The starting design is an antibody Fv directed at a thiol reductase thioredoxin from Bacillaceae, and the prediction finds no reliable placement for it on that target. All structures and outcomes described here are computed rather than measured, with each effect reflecting how a predicted interface is rated.

Target sequence: MSKQLIKLYQPACNPCTMVSNFLNDQGIEHNSIDVTENPDVAAQYGIMSTPVTILLDEGVEIQRSNGFNPPELEEMVEKLKS

Starting design: VH: QVQLQESGPGLVKPSETLSLTCTVSGFSVSKSNLHWVRQAPGKGLEWLGVIDYGGTTNYNTPFTSRLTISVDTSKNQFSLKLSSVTAADTAVYYCARAEFGYFDHWGQGTLVTVSS VL: EIVLTQSPDFQSVTPKEKVTITCRASQSEYGLLHWYQQKPDQSPKLLIKHISVLLSGIPSRFSGSGSGTDFTLTINSLEAEDAATYYCQQGNNKPVTFGQGTKLEIK

Predicted complex (target, then binder):
């Protein structure tokens, strides 16, 4: 598929876990990237805090959701499935 | 349009198996999270279990030894079997589809009475 | 398992009054608390998803709020057709659980 979700997270982050639980309950594959181990990725996407969930289309960001925001995440999943 | 419809016997004898079918239209059972919920007369809603679109089941703790949820993709149906029923299993049984943790589509419900 | 406790269990209300129903979770359920209306002999109807998002076709007099463990369904200016039983629900943590219900009747 040309679209994918990535989750930028850090360890010991309750909202990060809540995003993963939300996506996993929908059977949605996503890449989880630890920003403490991948600071270049955090800089690339301009991350100020975690989690940040990003919808990519052919590697290009088309939408993002900061923190744990179920309405935004639901919208992104709907686009992923389309 | 998404629709779910329960069917099965309205009367089941104690110690026997309650068996219900949910017929679905407007979506495929093979790629859906499919739930059973029941409601005893005059009481609240009780979640029984789910079969997710990967075929994995999760049953509410009191029912783990008695409940089976399964899917028949050729008929676009999923089913409930609850063994060893008692009067306490008398309830309206609903099938429902959940997305994102909430139930936006429910069947009409079917009353099952457990009585001699 | 997350226990949802609603208050009150029952309330008799006058039309056009504001009604508040609360739901308290035994653990934090950030953003995954939902509300249903059930009229006699009908299936539950989803009113509000994700704490505060009204479903299409639901009157704007219904609203939801809350965070952490404390959540509220509000009906601003009750109408006779709102006489029903209301349930809160969480589903992100298995088993899925519902509140015990709040029955509203019209005086």
């Amino acid at each position: 598929m040309s679209k994918q979700l990535i989750k930028l997270y850090q360890p010991a982050c309750n909202p990060c876990t809540m995003v993963s639980n939300f996506l996993n309950d929908q059977g949605i594959e996503h890449n989880s990237i630890d920003v403490t181990e991948n600071p270049d990725v955090a800089a690339q996407y301009g991350i100020m805090s975690t989690p940040v969930t990003i919808l990519l289309d052919e590697g290009v960001e088309i939408q993002r959701s900061n923190g744990f925001n179920p309405p935004e995440l639901e919208e992104m999943v709907e686009k992923l499935k389309s | 349009q998404v629709q779910l419809q329960e069917s099965g016997p309205g009367l089941v004898k104690p110690s026997e198996t309650l068996s219900l079918t949910c017929t679905v239209s407007g979506f495929s059972v093979s790629k859906s999270n499919l739930h059973w919920v029941r409601q005893a007369p005059g009481k609240g809603l009780e979640w029984l279990g789910v079969i997710d679109y990967g075929g994995t089941t999760n049953y509410n703790t009191p029912f783990t030894s008695r409940l089976t949820i399964s899917v028949d993709t050729s008929k676009n149906q999923f089913s409930l079997k609850l063994s060893s029923v008692t009067a306490a299993d008398t309830a309206v049984y609903y099938c429902a589809r959940a997305e994102f943790g909430y139930f936006d589509h429910w069947g009409q419900g079917t009353l099952v009475t457990v009585s001699s | 398992e997350i226990v949802l406790t609603q208050s009150p269990d029952f309330q008799s209300v006058t039309p056009k009054e504001k009604v508040t129903i609360t739901c308290r979770a035994s653990q934090s359920e950030y953003g995954l608390l939902h509300w249903y209306q059930q009229k006699p002999d009908q299936s539950p109807k989803l009113l509000i998803k994700h704490i505060s998002v009204l479903l299409s076709g639901i009157p704007s007099r219904f609203s939801g709020s809350g965070s952490g463990t404390d959540f509220t369904l509000t009906i601003n200016s009750l109408e006779a057709e709102d006489a029903a039983t209301y349930y809160c629900q969480q589903g992100n943590n298995k088993p899925v659980t519902f509140g015990q219900g709040t029955k509203l009747e019209i005086k």

Residues are numbered sequentially along each chain, without an antibody numbering scheme. Each swap is made on the best design so far, called the working design.

The first design carries heavy-chain F100→R in CDR-H3. Without a reliable pose, the phenylalanine has no assignable contacts. The variant underperforms in silico, and the start remains the working design. The complex is still uncertain with arginine, so contacts cannot explain the result, although an aromatic ring may suit this position better than a flexible, charged side chain.

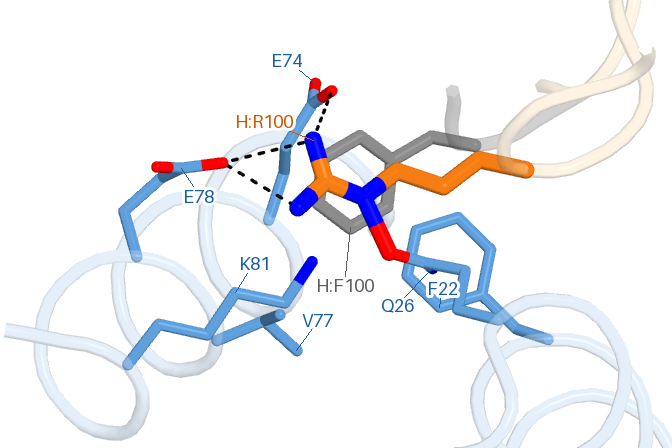
Heavy-chain F100→R, with the old side chain in gray, the new one in orange, and target F22, Q26, E74, V77, E78 and K81 in blue. Each close-up shows one of several predicted models, with close polar atoms joined by dashes; the text counts only contacts that most of the models share.

Heavy-chain Y102→W enlarges another CDR-H3 aromatic residue whose partners are likewise undefined. The calculation disfavors this swap, and tyrosine stays. No dependable pose emerges, leaving it unclear whether the added bulk or the missing hydroxyl is responsible.

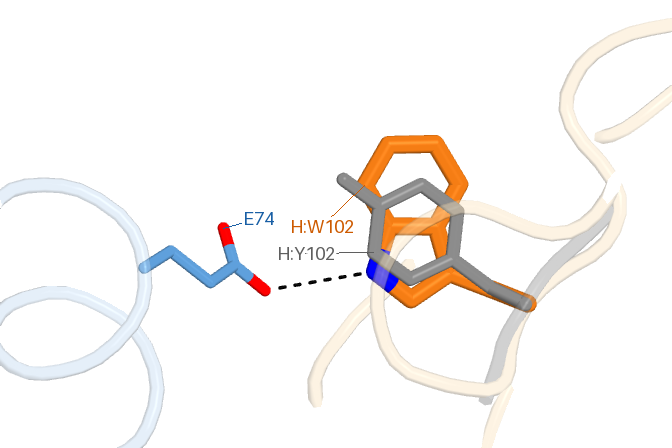
Heavy-chain Y102→W, shown with target E74.

In CDR-L3, light-chain N92→F replaces a small polar residue, also without assignable contacts, with an aromatic one. This design is predicted to bind much more tightly and becomes the working design. The Fv now adopts a defined pose in which light-chain F92 rests against target N21 and F22. The ring probably supplies a nonpolar surface that asparagine lacks, helping to seat the antibody.

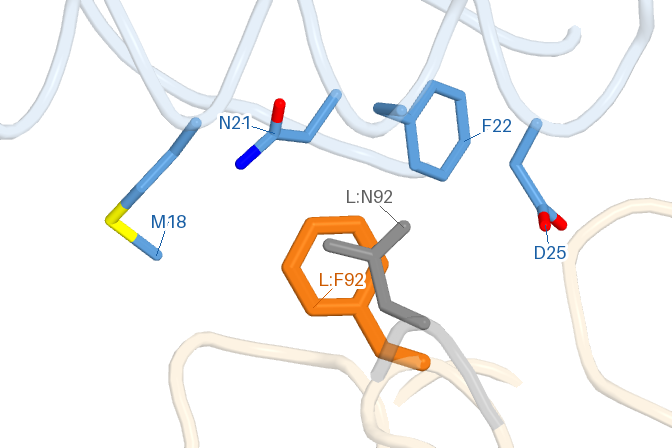
Light-chain N92→F, with target M18, N21, F22 and D25.

Light-chain F92→K exchanges that ring, which lies against target N21 and F22, for a lysine. Predicted binding is far weaker, so phenylalanine is retained. The placement of the Fv becomes uncertain again. Taken with the asparagine result, this suggests that the site prefers a broad hydrophobic face to an amide or a charged chain.

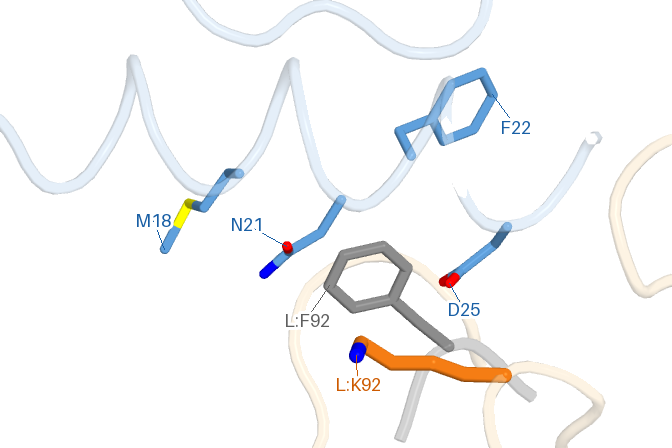
Light-chain F92→K, alongside target M18, N21, F22 and D25.

Heavy-chain G101→Y adds a large side chain at a CDR-H3 position where glycine only grazes target Q26. The design is strongly disfavored by the calculation and is set aside. It has no well-defined pose from which to read new contacts. There may be no room for a ring here, or the loop may need a backbone conformation that glycine adopts more easily.

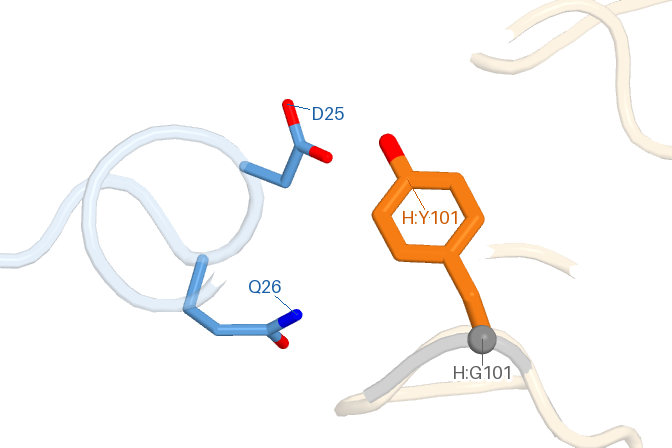
Heavy-chain G101→Y, with target D25 and Q26.

Heavy-chain E99→R reverses the charge of a CDR-H3 residue that sits close to target E78, another acid. This variant outperforms the working design in silico by a wide margin and takes its place. The arginine forms salt bridges with target E74 and E78, while the backbone hydrogen bond from heavy-chain F100 moves from target Q26 to D25. Turning repulsion into attraction is the likely source of the gain, and it apparently outweighs the arginine's proximity to the positively charged target K81.

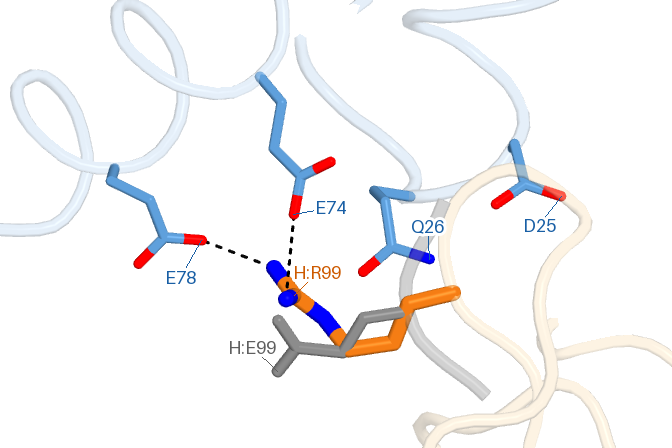
Heavy-chain E99→R, shown with target D25, Q26, E74 and E78.

Light-chain L32→F alters a CDR-L1 leucine nestled against target F22, F68 and P70. The design is predicted to bind more weakly, and leucine is kept. Phenylalanine touches the same target residues, and heavy-chain R99 gains packing against target Q26, so the contacts do not account for the decline. One possibility is that the larger, flat ring fits this hydrophobic patch less comfortably than a branched chain.

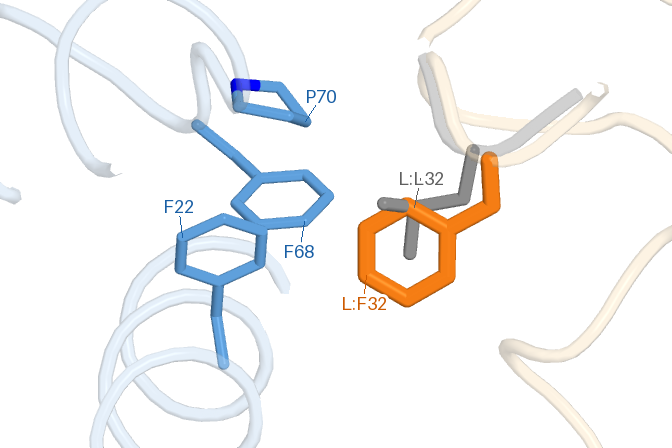
Light-chain L32→F, with target F22, F68 and P70.

Light-chain F92→Y adds a hydroxyl to the CDR-L3 ring, which in the current working design makes only glancing contact with target M18. Predicted binding is essentially unchanged, and the working design keeps phenylalanine. Tyrosine lies more fully against target M18, and heavy-chain R99 again gains contact with target Q26, without a net benefit. The aromatic ring, which asparagine and lysine both lack, seems to be the useful feature at this position.

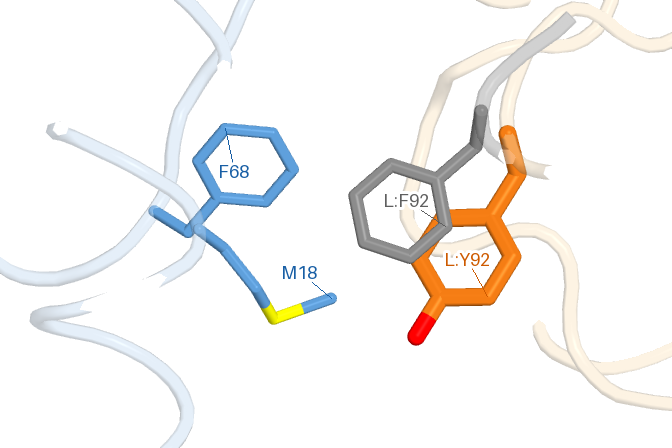
Light-chain F92→Y, alongside target M18 and F68.

Light-chain E29→V replaces a CDR-L1 glutamate that has no persistent contact with the target. The swap is favored by the calculation and is carried forward. Valine has no lasting target partner either, but heavy-chain R99 now hydrogen-bonds to target Q26 and packs against it. The benefit therefore appears indirect. Removing a negative charge may ease the approach to an acidic surface, or valine may subtly reposition the loop.

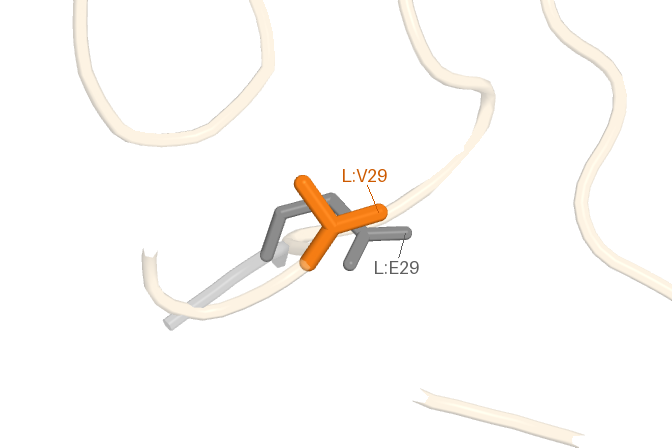
Light-chain E29→V, with no target residue near enough to be drawn.

Heavy-chain F100→K revisits a CDR-H3 position whose surroundings are now defined. The phenylalanine sits among target F22, Q26, E74 and V77, and its backbone hydrogen-bonds to target D25. The lysine design underperforms severely in silico and is dropped. The Fv can no longer be placed reliably. As with arginine earlier, a positive side chain seems a poor substitute for the ring's packing, even with target acids nearby.

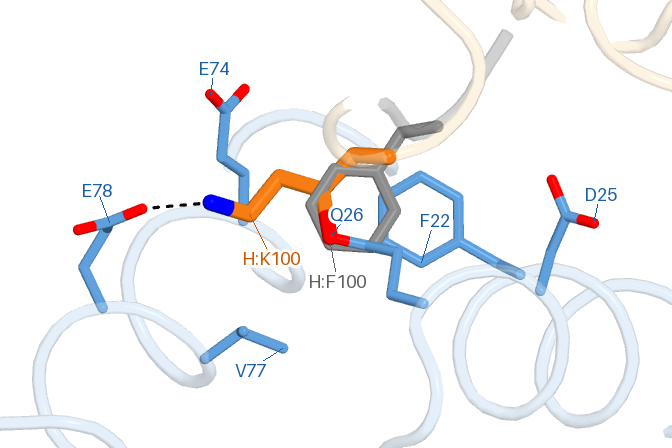
Heavy-chain F100→K, with target F22, D25, Q26, E74, V77 and E78.

In CDR-H1, heavy-chain N33→Y replaces an asparagine that hydrogen-bonds to both the side chain and the backbone of target D25. The design is predicted to bind much more weakly, so asparagine remains. Tyrosine keeps the bond to the backbone and leans on target D25, but loses the bond to its side chain. Heavy-chain Y53 also loses contact with target G27, as does heavy-chain R99 with target Q26. The bulky ring probably disturbs a closely fitted polar region.

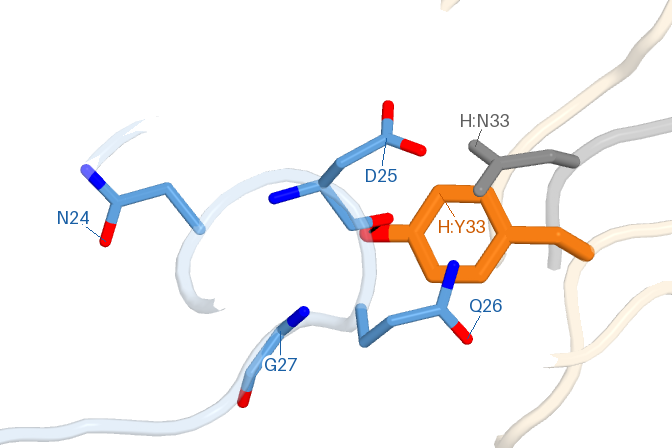
Heavy-chain N33→Y, shown with target N24, D25, Q26 and G27.

Light-chain K49→R changes a framework lysine that forms a salt bridge with target E74. The two designs perform about equally in silico, and lysine stays. Arginine preserves the salt bridge and adds packing against the same glutamate. The positive charge is probably what counts, and either residue can provide it.

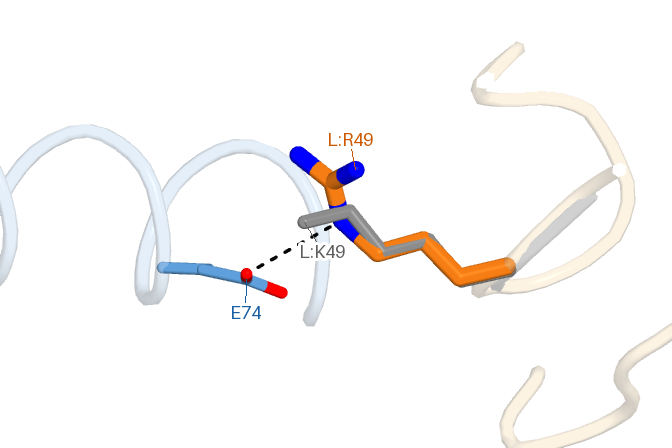
Light-chain K49→R, with target E74.

Heavy-chain Y53→F removes the hydroxyl from a CDR-H2 tyrosine that lies against target G27. The calculation shows no clear preference, leaving the working design as it is. Phenylalanine makes the same contact, which suggests that the ring does the work of covering the glycine and the hydroxyl adds little.

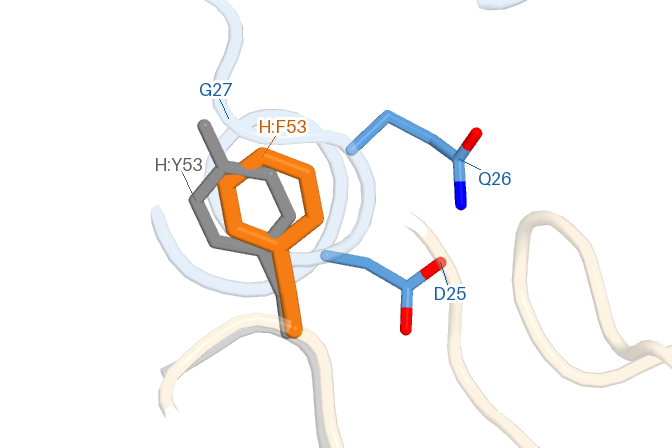
Heavy-chain Y53→F, alongside target D25, Q26 and G27.

Heavy-chain F100→S puts a small polar residue in place of the phenylalanine that contacts target F22, Q26, E74 and V77 and bonds through its backbone to target D25. This swap is heavily disfavored by the calculation and is not kept. Serine touches target F22 and E74, hydrogen-bonding to the latter through both side chain and backbone, and the Fv shifts on the target. Heavy-chain N33 comes to rest against target Q26, and heavy-chain D52 against target Q26 and G27. Meanwhile, the hydrogen bonds from heavy-chain N33 to target D25 and from heavy-chain R99 to target Q26 disappear. Together with the arginine and lysine results, this suggests that the ring anchors the pose in a way that new polar contacts cannot replace.

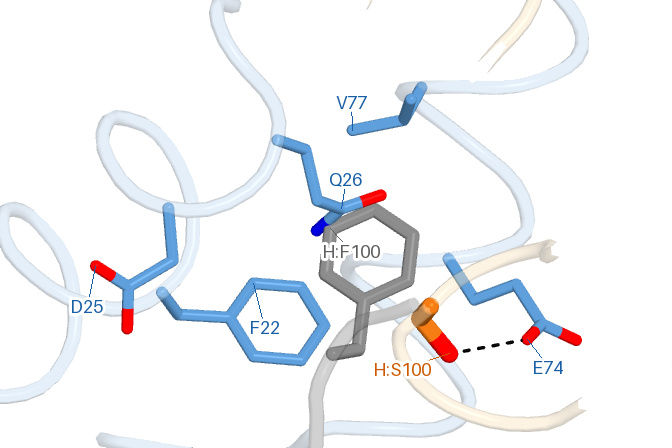
Heavy-chain F100→S, with target F22, D25, Q26, E74 and V77.

Heavy-chain N33→G removes the CDR-H1 side chain that hydrogen-bonds to target D25. The design underperforms in silico, and asparagine is retained. Glycine makes no consistent contact with the target, so the missing hydrogen bonds are the likely cost. The penalty is smaller than with tyrosine, suggesting that a gap here is less disruptive than excess bulk.

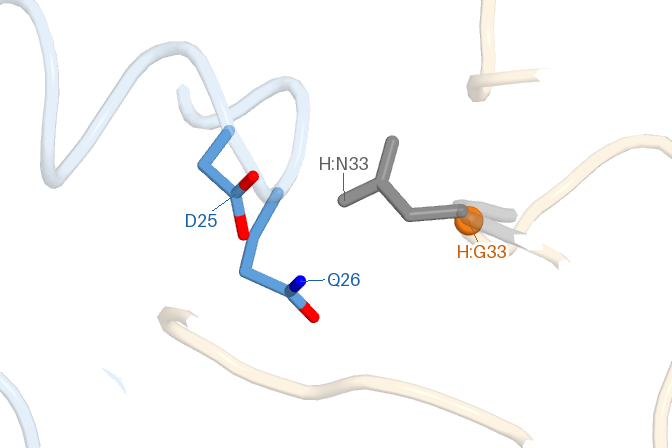
Heavy-chain N33→G, shown with target D25 and Q26.

The best design overall combines light-chain N92→F, heavy-chain E99→R and light-chain E29→V. It is predicted to bind much more tightly than the start, and its interface is modelled with confidence.

Final design: VH: QVQLQESGPGLVKPSETLSLTCTVSGFSVSKSNLHWVRQAPGKGLEWLGVIDYGGTTNYNTPFTSRLTISVDTSKNQFSLKLSSVTAADTAVYYCARARFGYFDHWGQGTLVTVSS VL: EIVLTQSPDFQSVTPKEKVTITCRASQSVYGLLHWYQQKPDQSPKLLIKHISVLLSGIPSRFSGSGSGTDFTLTINSLEAEDAATYYCQQGFNKPVTFGQGTKLEIK

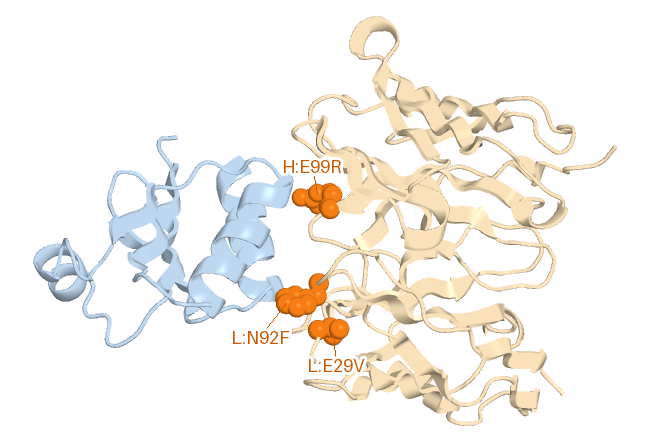
The whole final complex, with the target in pale blue, the binder in pale orange, and the side chains that differ from the start as orange spheres.

The predictions favor a binder that covers the hydrophobic surface around target F22 and complements the acids beside it, on a largely helical site. Heavy-chain position 100 is central, with phenylalanine preferred to arginine, lysine and serine. Light-chain position 92 favors an aromatic ring, either phenylalanine or tyrosine, near target M18, whereas light-chain position 32 prefers leucine to phenylalanine against target F22, F68 and P70. Light-chain Y30, H50 and V53 extend the modelled packing across target M18, F22, F68, P70 and P71, although no swap tests their importance.

Toward target E74 and E78, the calculation favors positive charge, supplied by arginine at heavy-chain position 99 and by lysine or arginine at light-chain position 49. Heavy-chain Y102, which is preferred to tryptophan, and light-chain H50 add hydrogen bonds to target E74. Around target D25, Q26 and G27, the preferred heavy-chain residues are a compact hydrogen-bonding asparagine at 33, glycine at 101, and tyrosine or phenylalanine at 53. Away from direct contact, valine is favored over glutamate at light-chain position 29. The predictions argue against placing an acid opposite target E78, putting bulky rings at heavy-chain positions 33 and 101, stripping the side chain from heavy-chain N33, and trading the ring at heavy-chain 100 or light-chain 92 for a small polar or charged side chain.